# Shaping an antibody interface against dihydroorotate dehydrogenase

The target was dihydroorotate dehydrogenase from Alphaproteobacteria.

Target sequence: MKNTIYKILRETEWKNFQSENIFTGSVHDKRDGFIHMSANTQLMGTLDKHYVDIKTIILAQFDAKLLQGVKWEISRGGEKFPHIYGTLTASALKQYWTLEAGENSRFTLPKNI

Starting antibody Fv, with its heavy chain (HC) and light chain (LC) each numbered sequentially: VH: DVQLKQSGPGLVQPSQSLSITCTVSGFSLTDSRIHWVRQSPGKGLEWLGVIIDPDIKIYNAAFISRLTISKDNSKSQVFFKMNSLQANDTGIYYCGRALDGFTMGYWGQGTSVTVSS VL: DIQMTQTTSSLSASLGDRVTISCRASQDIEDLLNWYQQKPDGTVKLLIYYTSNLHSGVPSRFSGSGSGTDYSLTISNLEQEDIATYFCQQVDLFSATFGGGTKLEIK

The predicted pose of the binder on its target:
Amino acid sequence: MKNTIYKILRETEWKNFQSENIFTGSVHDKRDGFIHMSANTQLMGTLDKHYVDIKTIILAQFDAKLLQGVKWEISRGGEKFPHIYGTLTASALKQYWTLEAGENSRFTLPKNI
Amino acid sequence: DVQLKQSGPGLVQPSQSLSITCTVSGFSLTDSRIHWVRQSPGKGLEWLGVIIDPDIKIYNAAFISRLTISKDNSKSQVFFKMNSLQANDTGIYYCGRALDGFTMGYWGQGTSVTVSS
Amino acid sequence: DIQMTQTTSSLSASLGDRVTISCRASQDIEDLLNWYQQKPDGTVKLLIYYTSNLHSGVPSRFSGSGSGTDYSLTISNLEQEDIATYFCQQVDLFSATFGGGTKLEIK
Repeated sequence: MKNTIYKILRETEWKNFQSENIFTGSVHDKRDGFIHMSANTQLMGTLDKHYVDIKTIILAQFDAKLLQGVKWEISRGGEKFPHIYGTLTASALKQYWTLEAGENSRFTLPKNI
Repeated sequence: DVQLKQSGPGLVQPSQSLSITCTVSGFSLTDSRIHWVRQSPGKGLEWLGVIIDPDIKIYNAAFISRLTISKDNSKSQVFFKMNSLQANDTGIYYCGRALDGFTMGYWGQGTSVTVSS
Repeated sequence: DIQMTQTTSSLSASLGDRVTISCRASQDIEDLLNWYQQKPDGTVKLLIYYTSNLHSGVPSRFSGSGSGTDYSLTISNLEQEDIATYFCQQVDLFSATFGGGTKLEIK
């Protein structure tokens, strides 16, 4: 299991996380009953599929060892993704970036993630 | 057909433990989430917890100190145990299979529990 | 914590009536709202999930609507078998909060 996993957040979700020190899931996460996360290699696929028309996102990097309920599960595409049966706590946050979509509506990921 | 069959009615003396078995059929327990909910006269319907995996369980914070949920996938059974029952724990206890997340798509028949004084 | 309020605890209506049952959340719950039917014998069934999605096997006379904090369950042609108590539920990762229920009777 990778020790470093990522959540892509909308600005309103990020603002709420900063104020509460805890993230309890997006609407989609609450429907599915776990927080959807990504490994570094899965980030562009997630952005291209689910964030097509979004101008700004926050990429938040977490230490998976500091999270409870981490389970790597097969999603609809047959690949395993990290799912959190619990919350994301500020204490598990390692780093974050505010990313803006380019003119082609795609994001550029930070180096060395 | 999806079915969840619960153990029969329970009479429990104060401070004793409640045990309910939920036996499932018509779906794979291994791939399913089983929730527990109770209905009491004082508080209506309350969500108690969910088991996703033998190692992953989420409990309502109000019950976490006295509630244990477990399962045996090979027997298609989920086990509910709650300790230290009091009169206000009297009610109907349900197991249910999630449609997704915390939406209970299919419910057991309920187990009527009376905590006698 | 989010509170779910069903102001009407009991409702009487005639066969064939259009009946609306209301549920209000203490804050915006972003359509994460389900409806359940509990029959007098204690049997519980999911009717509507995420505001307006009809669960498999539920008659089309049931429908759900709403947004934000205000949600409704509608029965368009009341039948005898619809005698039940109806509960709304807010869905979250750590808890599911239910309304107090609305008991529907045929007059």

All structures and outcomes here came from prediction, and none was measured.

## Around the target's V27, K30 and R31

The first step was HC I58E/D100Q with LC L32W. HC I58 had rested against target Y85, HC D100 sat near the like-charged target D32, and LC L32 lay across target V27, K30 and R31. The calculation strongly disfavored the combination. No reliable binding pose emerged. Tryptophan may have been too bulky for that helical surface, or glutamate a poor partner for an aromatic ring.

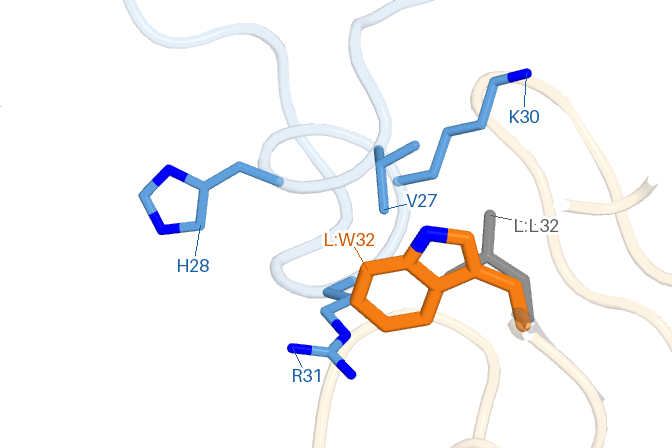
LC L32W is overlaid on the starting pose near target V27, K30 and R31, with the old side chain gray, the new one orange and target residues blue. Only one of the repeated predictions is pictured each time, with dashes for its possible hydrogen bonds; the text counts only contacts that most of the models share.

The starting design thus remained the parent, the best so far, for HC G101N/F102D. The glycine had made a backbone-to-backbone hydrogen bond with target R31, and the phenylalanine covered target G33. This was a predicted loss. HC N101 touched R31 without that bond, HC D102 only grazed G33, and HC R33 shifted its hydrogen bond from the backbone of target D32 to G33. The loop's close backbone fit had probably been disturbed.

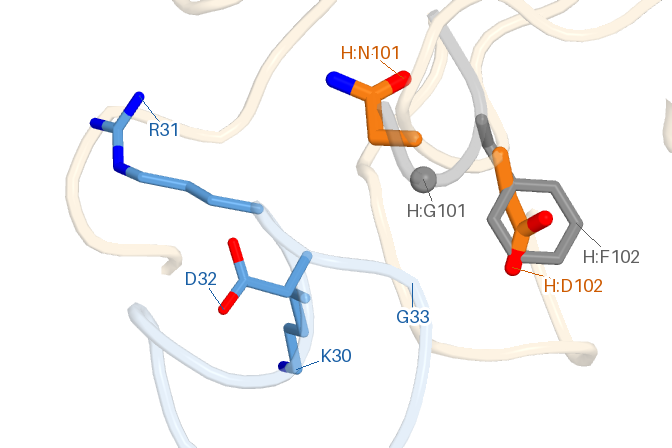
HC G101N/F102D is shown beside target K30 through G33.

Next came HC I56V with LC V91I/D92A. HC I56 had touched target K71 and Y85, LC V91 brushed target K30, and LC D92 formed a salt bridge with that lysine. The step was disfavored by the calculation. Both conservative replacements kept their contacts, but alanine hardly reached K30. Losing its salt bridge was a plausible cost, although LC E30 picked one up and other contacts shifted too.

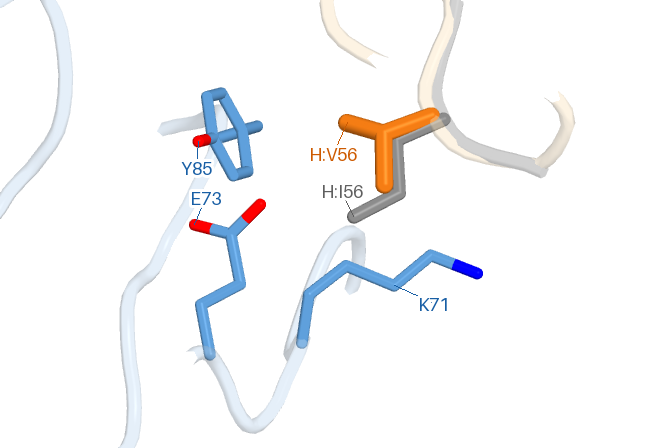
HC I56V appears near target K71, E73 and Y85, with the parent overlaid on the new pose.

LC E30F/D92Y replaced two acids with aromatics, one at a contact with target V27 and the other at the salt bridge to target K30. A large predicted loss followed. The antibody could not be placed with confidence, perhaps because both nearby acidic partners for the lysine were gone.

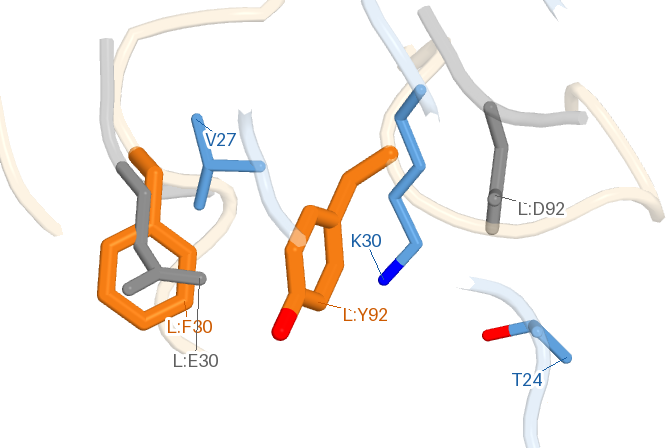
LC E30F/D92Y is shown with target T24, V27 and K30.

## The target loops at G33 and G86

LC L32Y/L93Y/F94L changed three hydrophobic contacts. LC L32 had lain on the target helix, LC L93 nestled among target T24, K30, G33, F34 and I35, and LC F94 covered target G86 and T87. The calculation rated this far below the parent and found no dependable pose. With so many neighbors, LC position 93 may have lacked room for tyrosine.

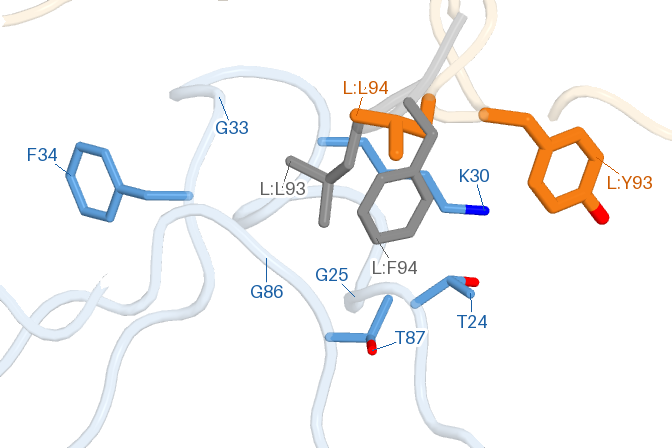
LC L93Y/F94L is overlaid on the parent's pose near target T24, G33, F34 and G86.

HC F102L with LC L32H/F94Y altered the residues facing target G33, the helix and the G86–T87 loop, respectively. It was strongly disfavored in the prediction. Without a trustworthy pose the cause stayed unclear, though the more polar histidine may have been a poor substitute for leucine against the helix.

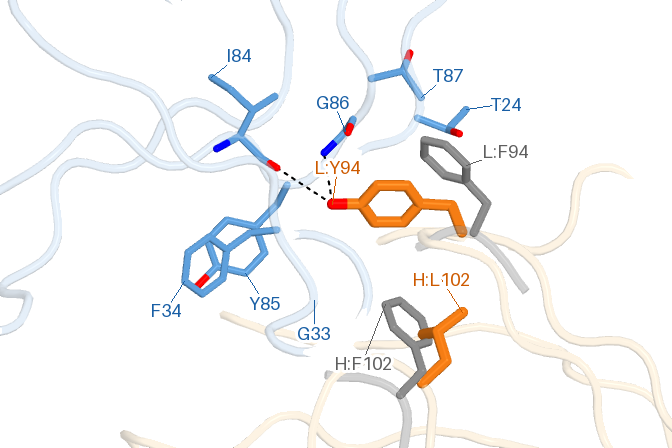
HC F102L and LC F94Y are shown near target G33, F34, G86 and T87.

The following step joined HC R33S to LC D92S/F94K. HC R33 had hydrogen-bonded to the backbone of target D32 and leaned on target F34, while the LC pair held target K30 and the G86–T87 loop. The predicted loss was large. No convincing complex formed in the model, plausibly because a hydrogen bond, a salt bridge and an aromatic contact were all given up together.

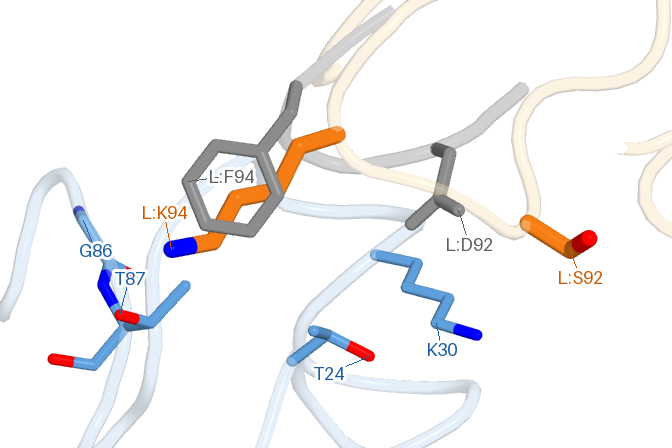
LC D92S/F94K is overlaid on the parent's pose near target K30, G86 and T87.

## The antibody's CDR-H3 and CDR-L3 loops

HC I52E/D100R/G101D put new charges at three sites. HC I52 had touched target Y85, HC D100 neighbored target D32, and HC G101 bonded to the backbone of target R31. The calculation strongly disfavored the set, leaving its pose uncertain. Arginine could in principle complement D32, but it would also approach the positive R31, and the new acids may have spoiled close packing.

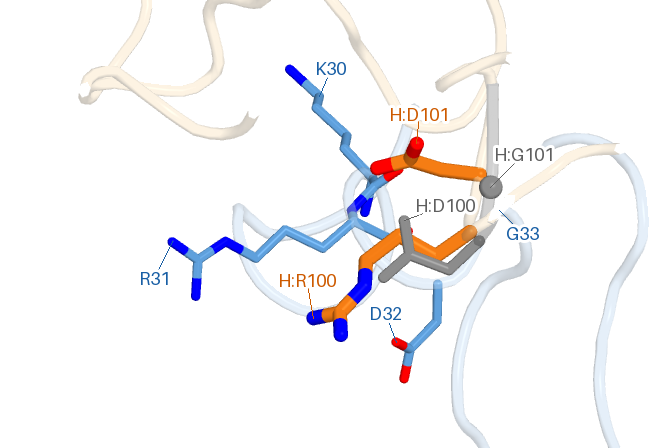
HC D100R/G101D is overlaid on the parent's pose beside target K30 through G33.

LC L93T/F94L shrank both the leucine between target T24 and F34 and the phenylalanine over target G86 and T87. The result was a large predicted loss, with no reliable structure to inspect. Short, polar threonine may have failed to fill the leucine's space, although its effect was not isolated.

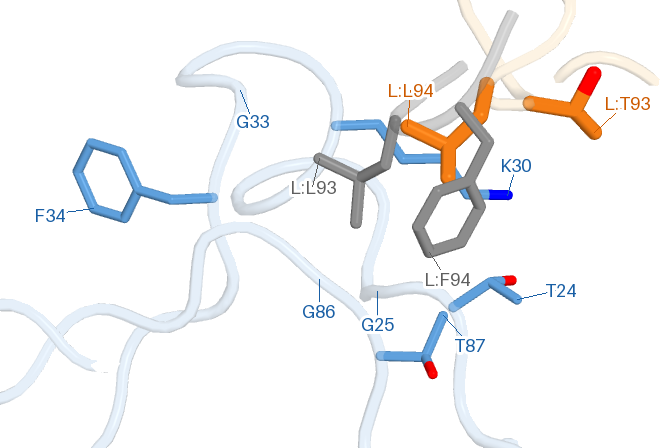
LC L93T/F94L is overlaid on the parent's pose near target T24, F34, G86 and T87.

HC F102P with LC L93S changed two residues that both touched target G33. This fell far behind the parent in the calculation. Its placement was unresolved, but serine would offer little nonpolar surface, and proline could have bent the HC loop.

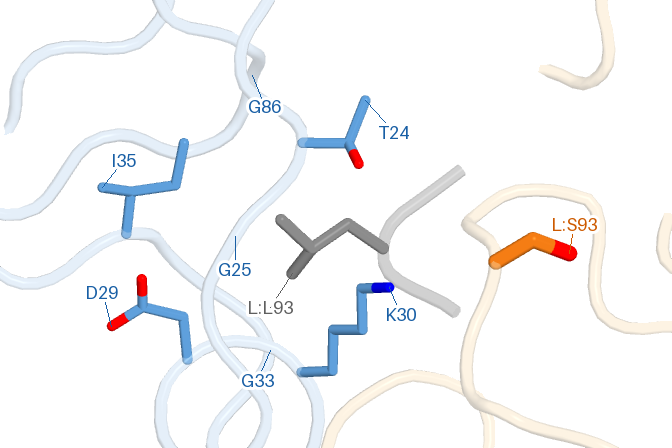
LC L93S is overlaid on the parent's pose among target T24, K30, G33 and I35.

HC R33S/D100E with LC D92T revisited the arginine bonded to target D32, the acid near that same residue, and the salt bridge to target K30. The calculation disfavored it. HC E100 gained a salt bridge to target R31, but HC S33 made no lasting contact and LC T92 only skimmed target T24 and K30. One new ion pair apparently did not repay the lost interactions.

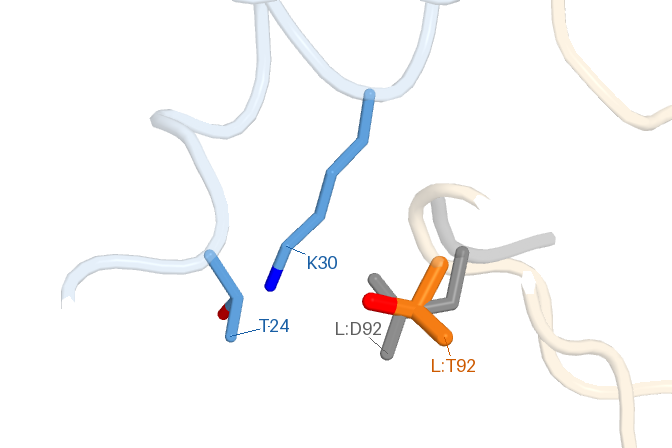
LC D92T is shown beside target T24 and K30.

## LC positions 92 to 94

Still working from the starting design, the next step combined HC P54D with LC F94L. The proline had no consistent target contact, while the phenylalanine covered target G86 and T87. This was a predicted gain, and both changes entered the new parent.

HC D54 stayed clear of the target, and LC L94 kept only the G86 contact. Elsewhere, HC I56 reached target G69 and LC L93 reached target D29, while LC D92 packed less against target K30 but kept its salt bridge. The interface may have settled a little differently, but neither change could be credited alone. LC F94L had also appeared in two large predicted losses, both of which replaced LC L93.

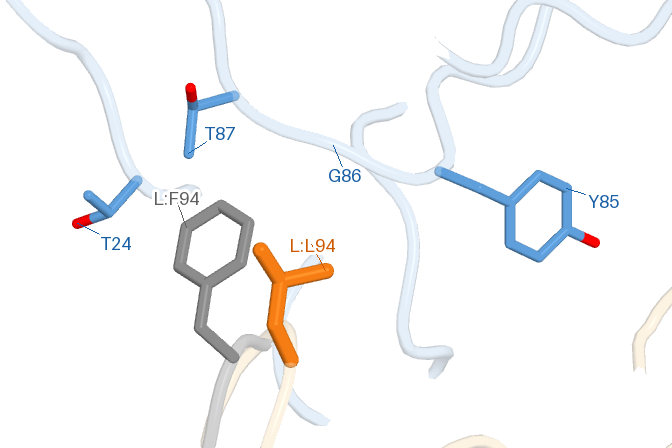
LC F94L is shown near target Y85, G86 and T87.

LC L93F/L94F then enlarged the leucine surrounded by target T24, D29, K30, G33, F34 and I35, and restored phenylalanine at target G86. The pair was strongly disfavored by the calculation. LC F94 regained target T87, while LC F93 picked up G86 but lost D29, K30 and I35. A flat, rigid ring probably fitted this site less well than leucine.

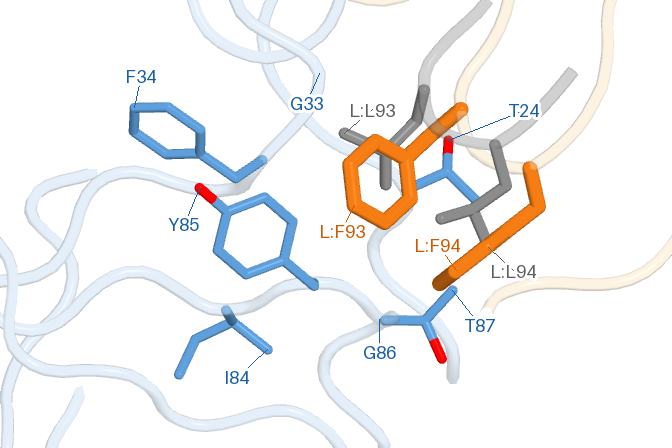
LC L93F/L94F is shown among target T24, G33, F34, G86 and T87.

LC D92L/L93G replaced the acid paired with target K30 and removed the adjacent leucine side chain from its cluster of contacts. A large predicted loss resulted, and no pose was convincing. A leucine at LC position 92 could not supply the charge, and presumably could not fill the gap next door.

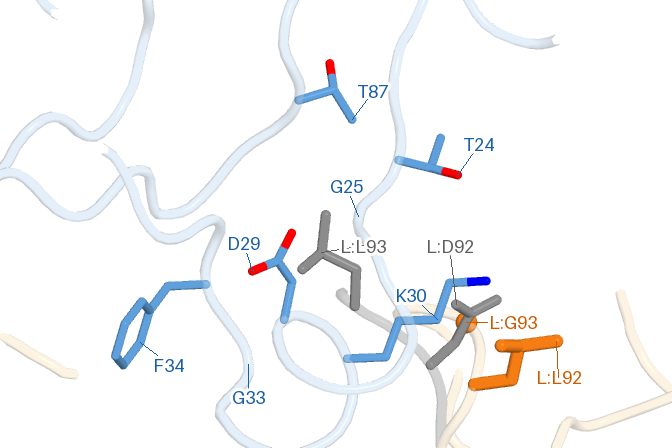
LC D92L/L93G is overlaid on the parent's pose near target T24, K30, G33 and F34.

## Target R31, D32 and their surroundings

HC G101N with LC Y50E approached target R31 from both chains. In this parent, the glycine's backbone bonded to those of target R31 and D32, while the tyrosine lay against R31 and bonded to its backbone. The calculation preferred the parent. HC N101 touched R31 and bonded to its backbone, but the D32 link disappeared. LC E50 traded the tyrosine's hydrogen bond for a salt bridge. The original backbone network may have been worth more than the added charge pairing.

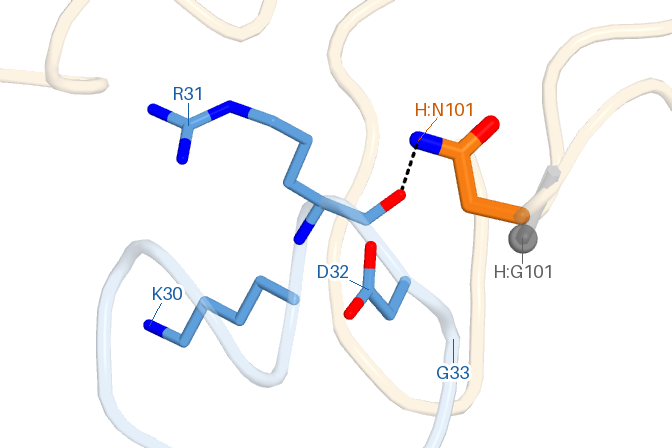
HC G101N is shown beside target K30 through G33.

HC I52V/K57I/D100T trimmed a contact with target Y85, replaced a lysine that had no regular target partner, and removed the acid near target D32. The step was favored by the calculation, and all three changes were carried forward.

HC V52 still touched Y85, and HC I57 remained out of contact. HC T100 now hydrogen-bonded to target D32 and the backbone of target R31. Exchanging charge repulsion for hydrogen bonds from a small, neutral residue was the likeliest explanation, though the threonine was never tested alone.

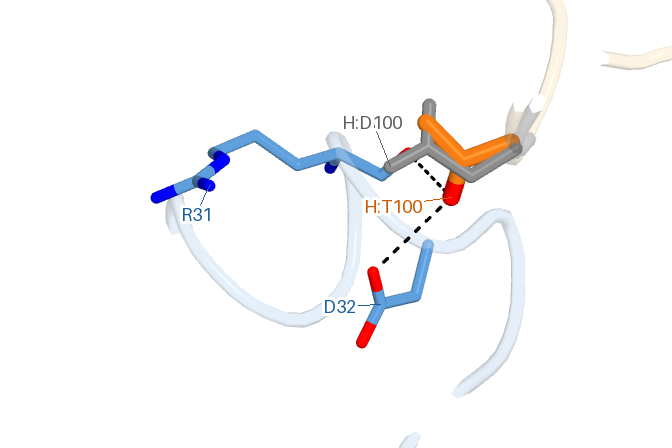
HC D100T is shown with target R31 and D32.

On that parent, LC L32R/D92P/L93Q changed the leucine on the target helix, the salt bridge to target K30 and the leucine beside target F34. The predicted loss was large. The antibody adopted a different pose, in which LC R32 bonded to target H28 and paired with target D32 but sat near the positive target R31. LC P92 scarcely met the target, and LC Q93 touched only G33. The new polar contacts seemed a poor exchange for the original packing.

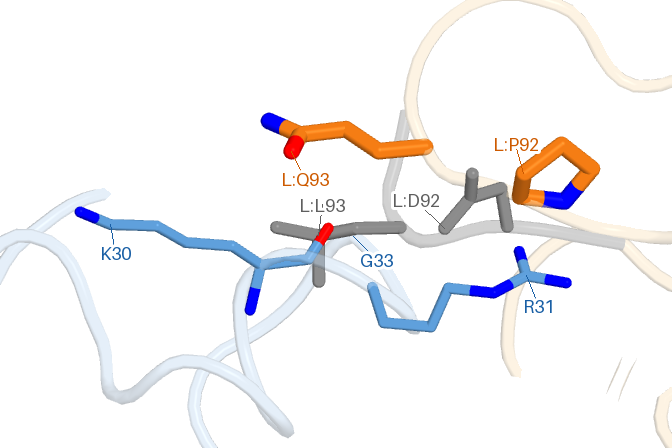
LC D92P/L93Q appears near target K30, R31 and G33, with the parent overlaid on the new pose.

HC V52L with LC L32A/D92E enlarged the residue on target Y85, shortened the one across target V27, K30 and R31, and lengthened the acid paired with K30. The calculation strongly disfavored the result and gave no dependable pose. Alanine may have left the helix uncovered, and glutamate may have kept the charge without the geometry.

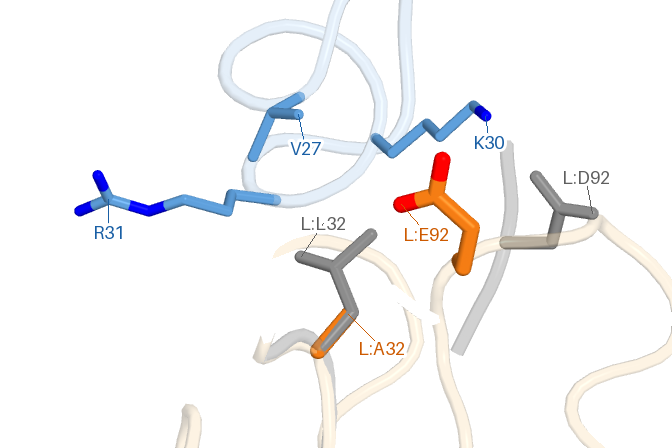
LC L32A/D92E is overlaid on the parent's pose near target V27, K30 and R31.

## The whole interface

The best design carried HC I52V/P54D/K57I/D100T and LC F94L. It was a large predicted gain over the start, with a confidently modelled interface.

Final sequence: VH: DVQLKQSGPGLVQPSQSLSITCTVSGFSLTDSRIHWVRQSPGKGLEWLGVIVDDDIIIYNAAFISRLTISKDNSKSQVFFKMNSLQANDTGIYYCGRALTGFTMGYWGQGTSVTVSS VL: DIQMTQTTSSLSASLGDRVTISCRASQDIEDLLNWYQQKPDGTVKLLIYYTSNLHSGVPSRFSGSGSGTDYSLTISNLEQEDIATYFCQQVDLLSATFGGGTKLEIK

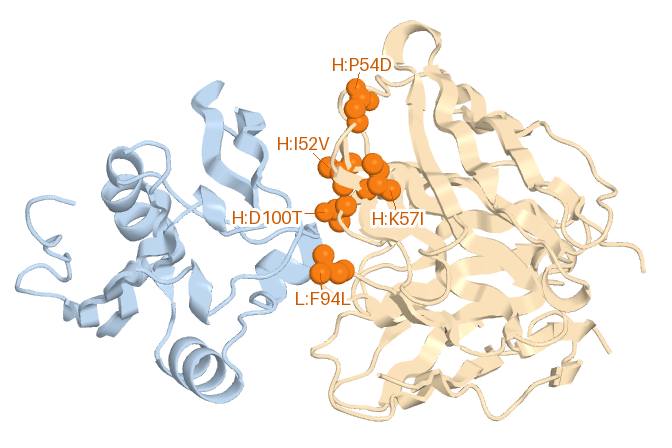
The whole final complex is shown with the target pale blue, the antibody pale orange and the side chains that differ from the start as orange spheres.

The predictions favored a binder that fitted closely around target V27 through I35. They preferred medium-sized aliphatic side chains at LC L32 and LC L93, and a short acid at LC D92 facing target K30. Every step that replaced one of these was a predicted loss, though always alongside other changes.

At target R31 and D32, the favored design relied on hydrogen bonds, largely to the backbone, from HC R33, HC G101, LC Y50 and the small, neutral HC T100. Around that core, HC V52, HC I56 and HC R33 packed against target Y85, HC D53 paired with target K71, LC E30 touched target V27, and LC L94 covered target G86.

On these predictions, the things to avoid were aromatic, polar or very small replacements for LC L32 and LC L93, added side chains at HC G101, and new salt bridges bought at the cost of existing backbone bonds or packing.